# Nanobody substitutions against holo-[acyl-carrier-protein] synthase

The nanobody covers a surface of helices, strands and a loop on holo-[acyl-carrier-protein] synthase from Bacillaceae, where acidic side chains lie among nonpolar ones. Every structure and outcome here is a model's prediction about that interface, and none is a laboratory measurement.

Target sequence: MIKGIGVDIIELKRIEKIIQRKPRFLNRILSDAEMTLYNQLPSSKRKIEFLAGRFAAKEAYSKAEGTGIGVHHSFQSIEILRGASGQPLIYREGKLKENVHLSISHSEAYAIAQVVIEHSLQ

Starting nanobody sequence: EVQLLESGGGEVQPGGSLRLSCAASGFTLEEWGMHWYRQAPGKQREWVSTIYDAGVEIYAESVKGRFTISRDNAKNTLYLQMSSLRAEDTAVYYCARNDTDRPGSRVWGQGTLVTVKP

In silico complex, binder last:
């Protein structure tokens, strides 16, 4: 049973401009662990795609929960890491959210993320 | 009460190894992401590594390949295996858990000192 759905789309050029003008944006969006992954990427293009995808994913997650960033969550408390099969997984405050499903996709100009939250039965 | 107690610090020569331990009480360590941080004299506390509850391990670039984070869920204990130690690794090392009462914050241990002698 679906508890919530969220989607977000972001222009890659918008992200590129923001980090040029406000480098602290990176630190506001990415956790320490995510920042390490970001810094390992080989090019500016890959870094922009990574940041845009993470931003869209965290926005989509907040929409699916029915909350806004800043009231119940910081961006850094929502972490997206790859599972064993390379799939994106959401961790909240360091805990894997097994009832949360995330997909991220890119075009040349956009990143889009969709989040589906199922009811937890525990 | 949630408590974290680090141990295993000491003096070591460059190139040497140490294993740090962090005994957790008041919660089940396996259910949480757990972190190591360090603070060198006169510097800000810096992130070293995180192990997530699904077993994902992420390392700061400065320690990648030299340090290994792990845990023993039966002992409710987090570890940091440090090898190929350098003078730059001299710091007080802290373990940490996320603080659910203050999202985005950490619950900290008291720290254990590692000194790499020149």
């Amino acid at each position: 049973m679906i508890k919530g759905i969220g989607v977000d789309i972001i222009e890659l050029k918008r992200i590129e401009k923001i980090i040029q003008r406000k480098p602290r944006f990176l630190n506001r969006i990415l956790s320490d662990a995510e920042m390490t992954l970001y810094n390992q990427l080989p090019s500016s293009k890959r870094k922009i795609e990574f940041l845009a995808g993470r931003f869209a994913a965290k926005e989509a997650y907040s929409k699916a929960e029915g909350t806004g960033i800043g009231v119940h969550h910081s961006f850094q408390s929502i972490e997206i890491l790859r599972g064993a099969s390379g799939q994106p997984l959401i961790y909240r405050e360091g805990k894997l959210k097994e009832n949360v499903h995330l997909s991220i996709s890119h075009s040349e100009a956009y990143a889009i993320a969709q989040v589906v939250i199922e009811h937890s039965l525990q | 009460e949630v408590q974290l107690l680090e141990s295993g610090g000491g003096e070591v020569q460059p190139g040497g190894s140490l294993r740090l331990s962090c005994a957790a009480s008041g919660f089940t360590l396996e259910e949480w992401g757990m972190h190591w941080y360090r603070q060198a004299p006169g510097k800000q506390r810096e992130w070293v590594s995180t192990i997530y509850d699904a077993g994902v391990e992420i390392y700061a670039e400065s320690v990648k390949g030299r340090f290994t984070i792990s845990r023993d869920n039966a002992k409710n204990t987090l570890y940091l295996q440090m090898s190929s130690l350098r003078a730059e690794d001299t710091a007080v090392y802290y373990c940490a858990r996320n603080d659910t009462d203050r999202p985005g914050s950490r619950v900290w241990g008291q720290g254990t000192l590692v000194t790499v002698k020149p």

Numbering runs sequentially along each chain and follows no antibody scheme. The binder's framework meets the target's helical stretch from Asp32 to Gln40. Of its three variable loops, CDR2 lies over the target's strand residues Glu79, Leu81 and Tyr91, and all three approach the target loop from Glu93 to Leu96. Each design is made from and compared with the working design, meaning the best so far, which is initially the starting nanobody.

## CDR3, CDR2 and the framework face

Design 1 combines Asn98Ser and Pro103Val in CDR3. Asn98 rests against target Glu93 and hydrogen-bonds to both its side chain and its backbone, while Pro103 only grazes target His72 and Glu93. The pair ranks far worse. The model cannot place this binder reliably. Serine may be too short to reach Glu93, or the loop may need proline's stiffness, but the two effects cannot be separated.

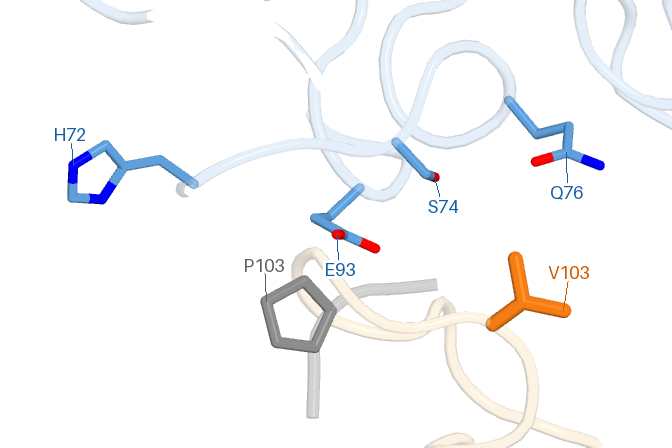
Pro103Val is overlaid on the working design's pose, with the old side chain in gray, the new one in orange, and target His72, Ser74, Gln76 and Glu93 in blue. The close-ups each come from a single predicted structure, whose polar contacts are dashed; the text goes by what most predictions agree on, which may be fewer bonds.

Design 2 makes Tyr52Phe in CDR2. The tyrosine hydrogen-bonds to target Glu79 and lies against that residue, Leu81, Tyr91 and Gly94. The predicted effect is strongly negative, and no dependable binding arrangement emerges. Phenylalanine keeps the ring and lacks only the hydroxyl, which suggests that the bond to Glu79 helps anchor CDR2.

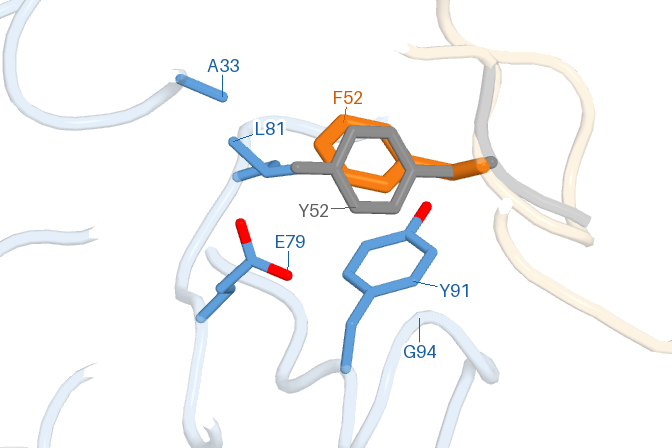
Tyr52Phe is overlaid on the working design's pose among target Ala33, Glu79, Leu81, Tyr91 and Gly94.

Design 3 pairs Trp47Lys in the framework with Gly104Lys in CDR3. Trp47 covers target Asp32, Ala33 and Thr36, and Gly104 has only glancing contact with target Ser74 and Glu93. This is expected to be a much weaker binder, and its position on the target is uncertain. Lysine probably cannot replace a broad ring against the helix, although the CDR3 substitution could also be responsible.

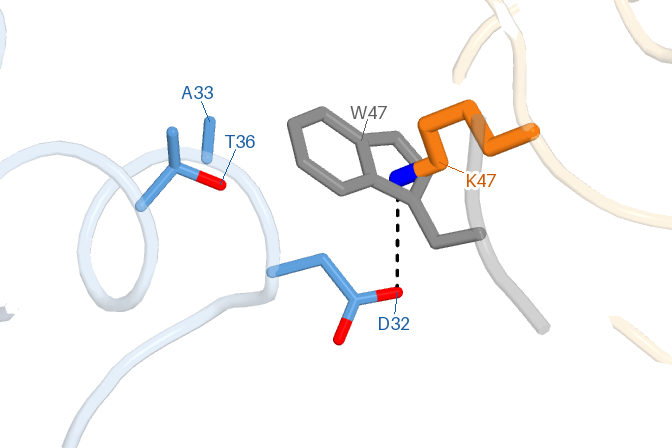
Trp47Lys is shown beside target Asp32, Ala33 and Thr36.

In design 4, Gly104Arg alone replaces that glycine at the fringe of target Ser74 and Glu93. It is predicted to be very harmful, leaving the complex poorly defined. Glycine takes little room and allows backbone angles that other residues resist, so a long side chain may distort CDR3 despite offering a positive charge near Glu93.

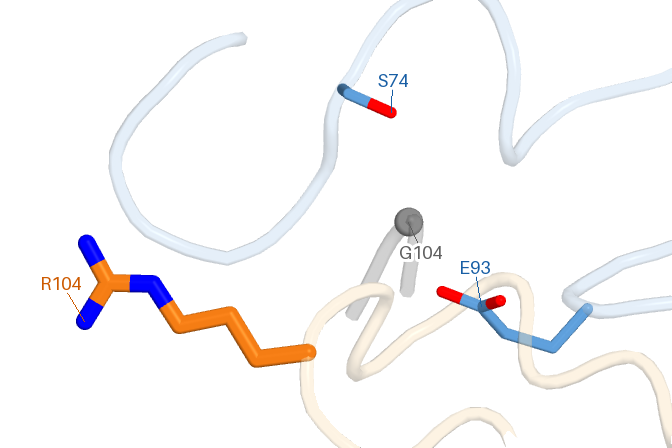
Gly104Arg is superimposed on the working design's pose near target Ser74 and Glu93.

## The target's Glu93 to Leu96 loop and nearby strands

Design 5 introduces Glu31Pro in CDR1, where the glutamate just brushes target Lys95. It ranks worse, and the model settles on no clear placement. Proline removes a negative charge near the lysine and restricts the backbone, and either could account for the decline.

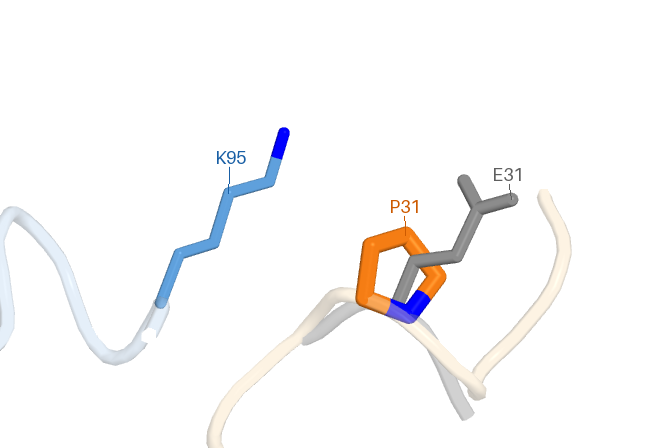
Glu31Pro is overlaid on the working design's pose next to target Lys95.

Design 6 carries Tyr52Met and Pro103Asp. Tyr52 supplies the bond to target Glu79 and the ring over Leu81 and Tyr91, whereas Pro103 lightly touches target His72 and Glu93. The design is far inferior by the score and has no trustworthy docked structure. Methionine lacks the hydroxyl, as phenylalanine does, and an aspartate near Glu93 may add repulsion.

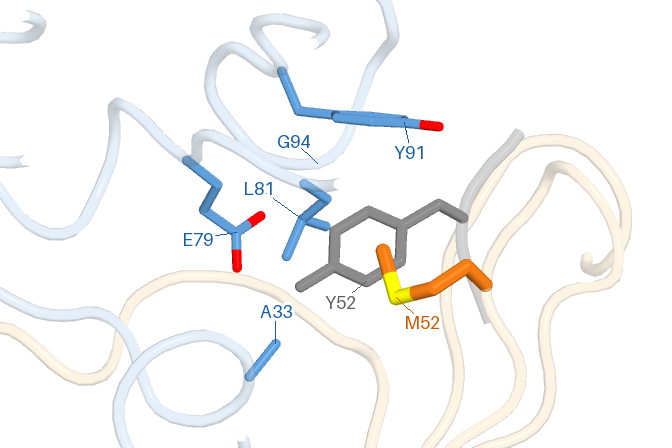
Tyr52Met is shown with target Ala33, Glu79, Leu81, Tyr91 and Gly94.

Design 7 makes Asp53Leu in CDR2. The aspartate sits against target Lys95 and Leu96 and hydrogen-bonds to the Leu96 backbone. A much weaker binder is expected, with no reliable contacts to inspect. Leucine's side chain cannot form that bond, and its bulk may cover a backbone group that needs a polar partner.

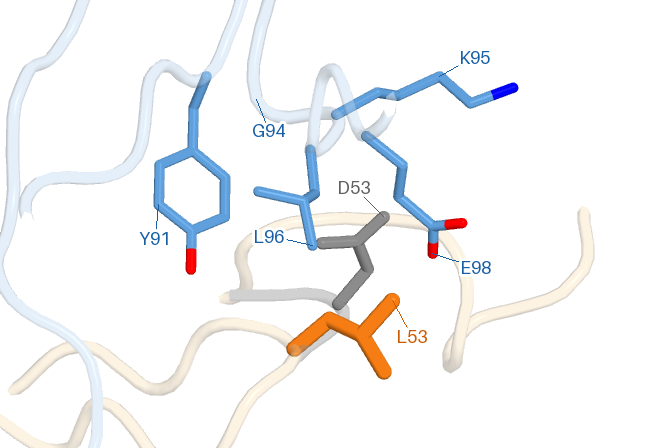
Asp53Leu appears beside target Tyr91, Gly94, Lys95, Leu96 and Glu98.

Design 8 makes Asn98Tyr, replacing the CDR3 asparagine that hydrogen-bonds to the side chain and backbone of target Glu93. The predicted effect is positive, and this becomes the working design. Tyr98 gives up those bonds but lies against both Glu93 and Gly94 of the target. Glycine leaves the loop backbone exposed, and a flat ring resting there may be worth more than the polar contacts it replaces.

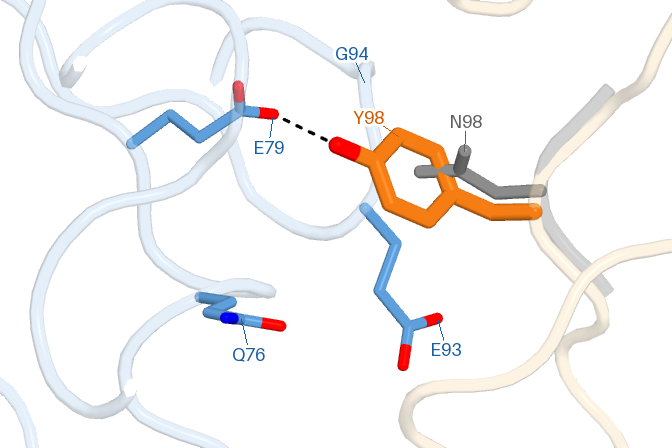
Asn98Tyr is shown with target Gln76, Glu79, Glu93 and Gly94.

In design 9, Tyr98Val exchanges the ring over target Glu93 and Gly94 for a short, branched side chain. It ranks far worse, so Tyr98 stays. The binder's placement becomes uncertain. Nonpolar character alone seems insufficient here, since valine has neither tyrosine's reach nor asparagine's capacity for hydrogen bonds.

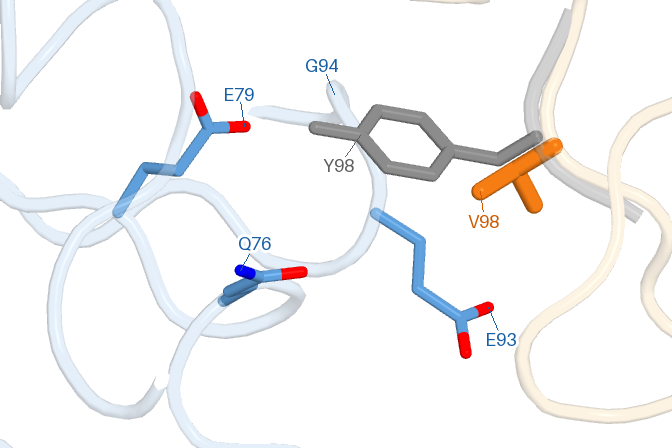
Tyr98Val is superimposed on the working design's pose beside target Gln76, Glu79, Glu93 and Gly94.

Design 10 makes Ala54Leu in CDR2, where the alanine touches target Tyr91. The substitution is predicted to be harmful and is not kept. Leu54 contacts target Leu96 instead of Tyr91. The larger side chain may not fit where the methyl group sits, and its new contact apparently does not compensate.

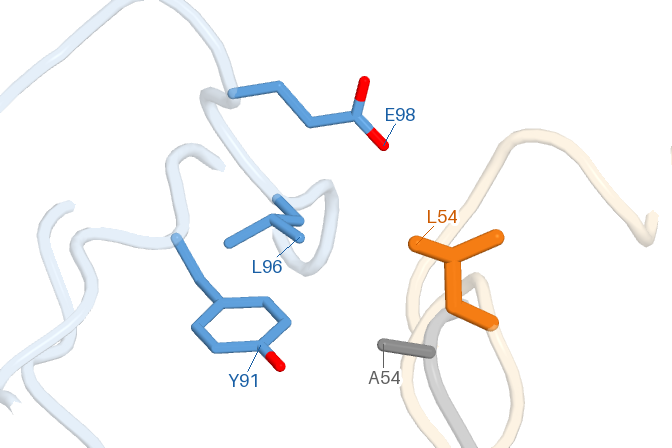
Ala54Leu appears with target Tyr91, Leu96 and Glu98.

## The rim and the aromatic contacts

Design 11 makes Glu30Ser in CDR1, at a position with no consistent target contact. It is superior by the score and becomes the working design. Ser30 has no regular partner either, while contact with target Leu96 passes from binder Asp53 to Ala54. These contacts do not explain the gain.

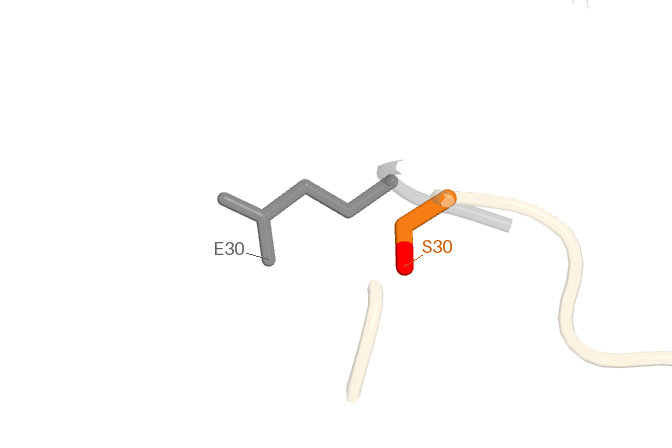
Glu30Ser is shown with no target residue near enough to draw.

Design 12 combines Tyr98Trp and Arg106Ser in CDR3. In the working design, Tyr98 lies on target Glu93 and Gly94 and now also hydrogen-bonds to Glu79, while Arg106 skims target Asp32. The predicted effect is sharply negative, with no well-defined complex. Tryptophan may be too large or may miss the Glu79 bond, but losing the arginine's charge could matter too.

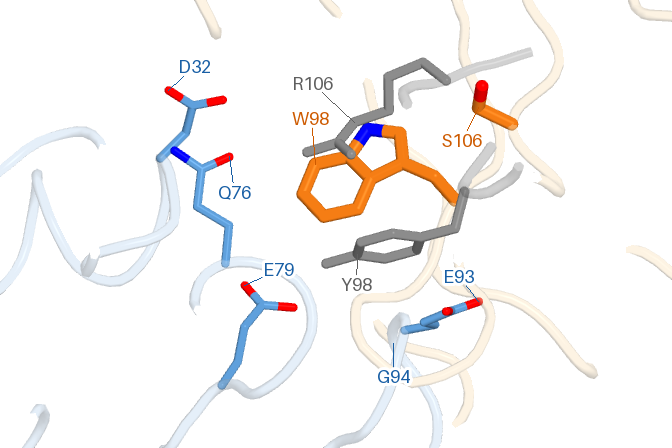
Tyr98Trp and Arg106Ser are overlaid on the working design's pose with target Asp32, Gln76, Glu79, Glu93 and Gly94.

Design 13 joins Trp47Arg to Thr100Asn. Trp47 spans Asp32, Ala33 and Thr36 on the target helix, and Thr100 in CDR3 makes marginal contact with target Glu93. The combination ranks far worse and cannot be docked with confidence. As in design 3, a flexible cation may be a poor replacement for the ring, though neither design isolates position 47.

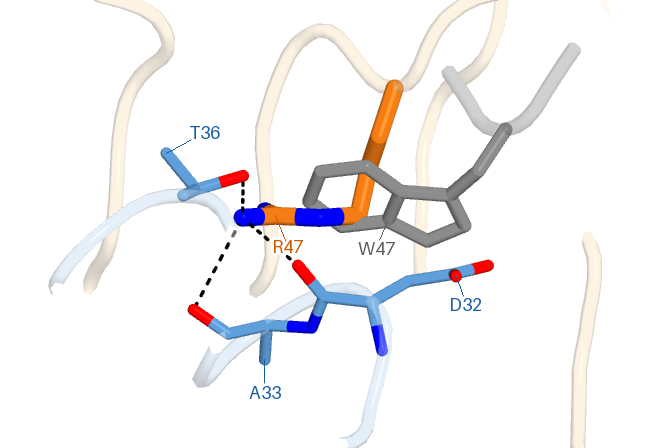
Trp47Arg is shown against target Asp32, Ala33 and Thr36.

Design 14 makes Tyr52Arg, replacing the tyrosine that bonds to target Glu79 and touches Leu81, Tyr91 and Gly94. It is expected to bind much more weakly, and the model finds no convincing arrangement. Arginine could in principle pair with Glu79, but the site appears to favor a hydroxyl held in place by a rigid ring.

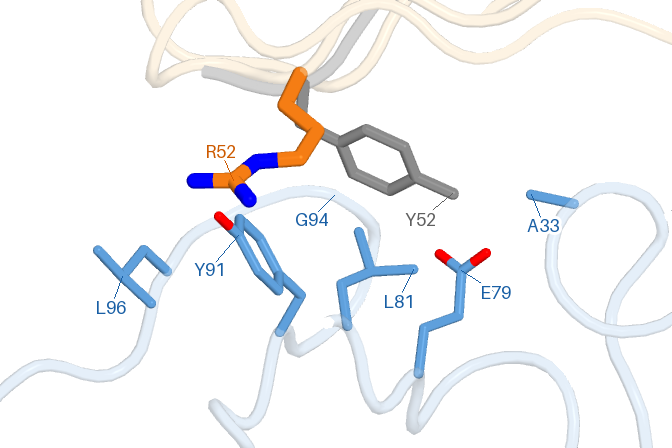
Tyr52Arg is superimposed on the working design's pose among target Ala33, Glu79, Leu81, Tyr91, Gly94 and Leu96.

## CDR2 and its neighbors over the target strands

Design 15 pairs Asp53Ser with Arg106Lys. Asp53 touches target Lys95, bonds to the Leu96 backbone and shares a backbone-to-backbone hydrogen bond with Gly94. Arg106 only just reaches target Asp32. The pair is predicted to be helpful, and both substitutions enter the working design.

Ser53 keeps both bonds without resting on Lys95, and Lys106 has no lasting target contact. Binder Val56 now meets target Leu81, while binder Tyr98 gains target Ser77 and loses its Glu79 bond and Gly94 contact. Unlike leucine, a small polar residue seems able to take over from aspartate, although the gain cannot be assigned to either substitution alone.

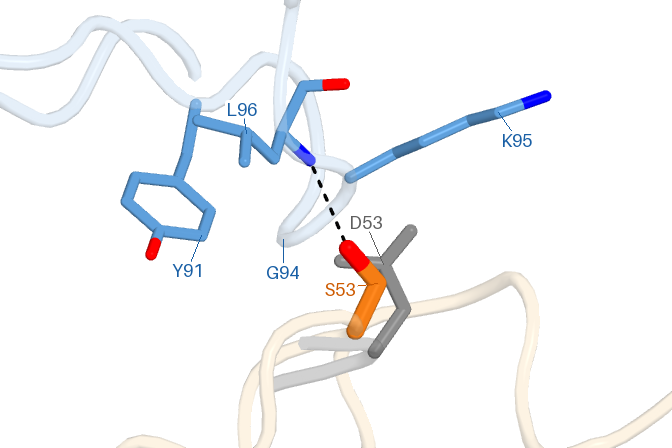
Asp53Ser appears beside target Tyr91, Gly94, Lys95 and Leu96.

Design 16 combines Gly33Ala in CDR1 with Val56Ile in CDR2. The backbone of Gly33 hydrogen-bonds to the backbones of target Glu93 and Gly94, and Val56 leans on target Leu81. The result ranks better and becomes the working design.

Binder Ala33 retains only the Gly94 bond and also presses against that residue, while Ile56 stays on Leu81. Binder Glu31 gains a salt bridge with target Lys95, and binder Trp32 picks up contact with Gly94 and Lys95. In exchange, Tyr52 leaves target Gly94, and Ser53 loses its bonds to target Gly94 and Leu96. The slightly larger side chains may together fill space and shift the hold on the target loop toward CDR1.

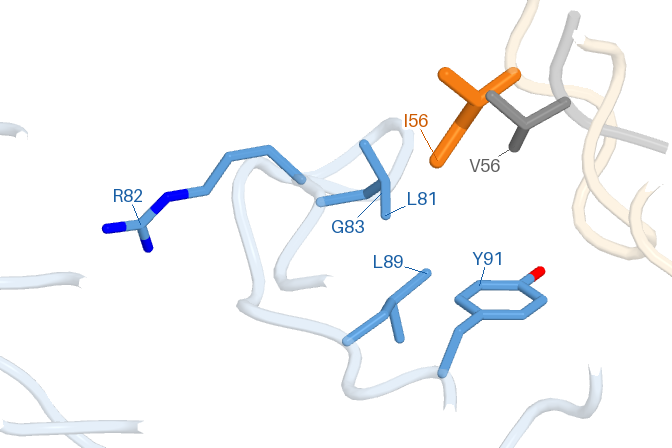
Val56Ile is shown with target Leu81, Arg82, Gly83, Leu89 and Tyr91.

Design 17 makes Tyr52Phe in this setting, where the tyrosine touches target Ala33, Glu79, Leu81 and Tyr91 and hydrogen-bonds to Glu79. It is far inferior by the score, and Tyr52 is retained. Phe52 rests against the same target residues but has no bond to Glu79. With the packing preserved, the missing hydroxyl is the likeliest cause, in agreement with design 2.

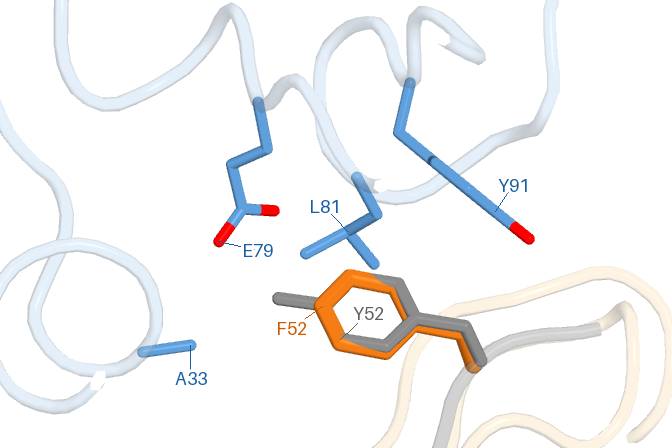
Tyr52Phe is shown among target Ala33, Glu79, Leu81 and Tyr91.

## The whole interface

Design 16 is the best overall. It ranks far better than the starting nanobody, has a confidently predicted interface, and carries Glu30Ser, Gly33Ala, Asp53Ser, Val56Ile, Asn98Tyr and Arg106Lys.

Its sequence: EVQLLESGGGEVQPGGSLRLSCAASGFTLSEWAMHWYRQAPGKQREWVSTIYSAGIEIYAESVKGRFTISRDNAKNTLYLQMSSLRAEDTAVYYCARYDTDRPGSKVWGQGTLVTVKP

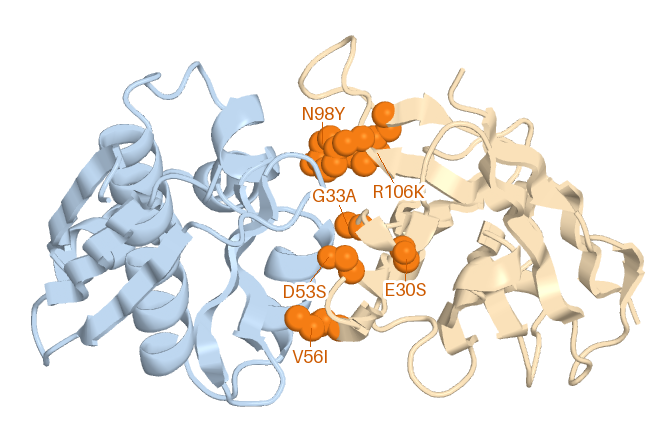
The whole complex is shown with the target in pale blue, the binder in pale orange, and side chains that differ from the start as orange spheres.

Over the target's strands, the predictions most clearly favor tyrosine at binder position 52, with its ring on target Leu81 and Tyr91 and its hydroxyl bonded to Glu79. Beside it they favor a small polar residue at 53 and a small one at 54. In the best design, Ser53 and the Ala54 backbone hydrogen-bond to target Tyr91, and Ile56 adds nonpolar contact with target Leu81.

Around the target loop, the preferred residue at binder position 98 is tyrosine, which ends up against target Ser77 and Glu93. CDR1 contributes close packing from Trp32 and Ala33, and an acidic Glu31 facing target Lys95. On the helix, binder Trp47 and Ile58 provide nonpolar cover, while Tyr37 and Glu61 hydrogen-bond to target Asp32 and Gln40 respectively. Of those framework positions, only 47 is varied.

The predictions argue against removing the hydroxyl at binder position 52, and against leucine at 53 or 54, valine at 98, proline at 31 and a long cation at 104. Cations at 47 and tryptophan at 98 also look unfavorable, though only in paired substitutions. What they favor is a binder with aromatic side chains on the helix, strands and loop, a hydroxyl for target Glu79, and only modest changes in size around those anchors.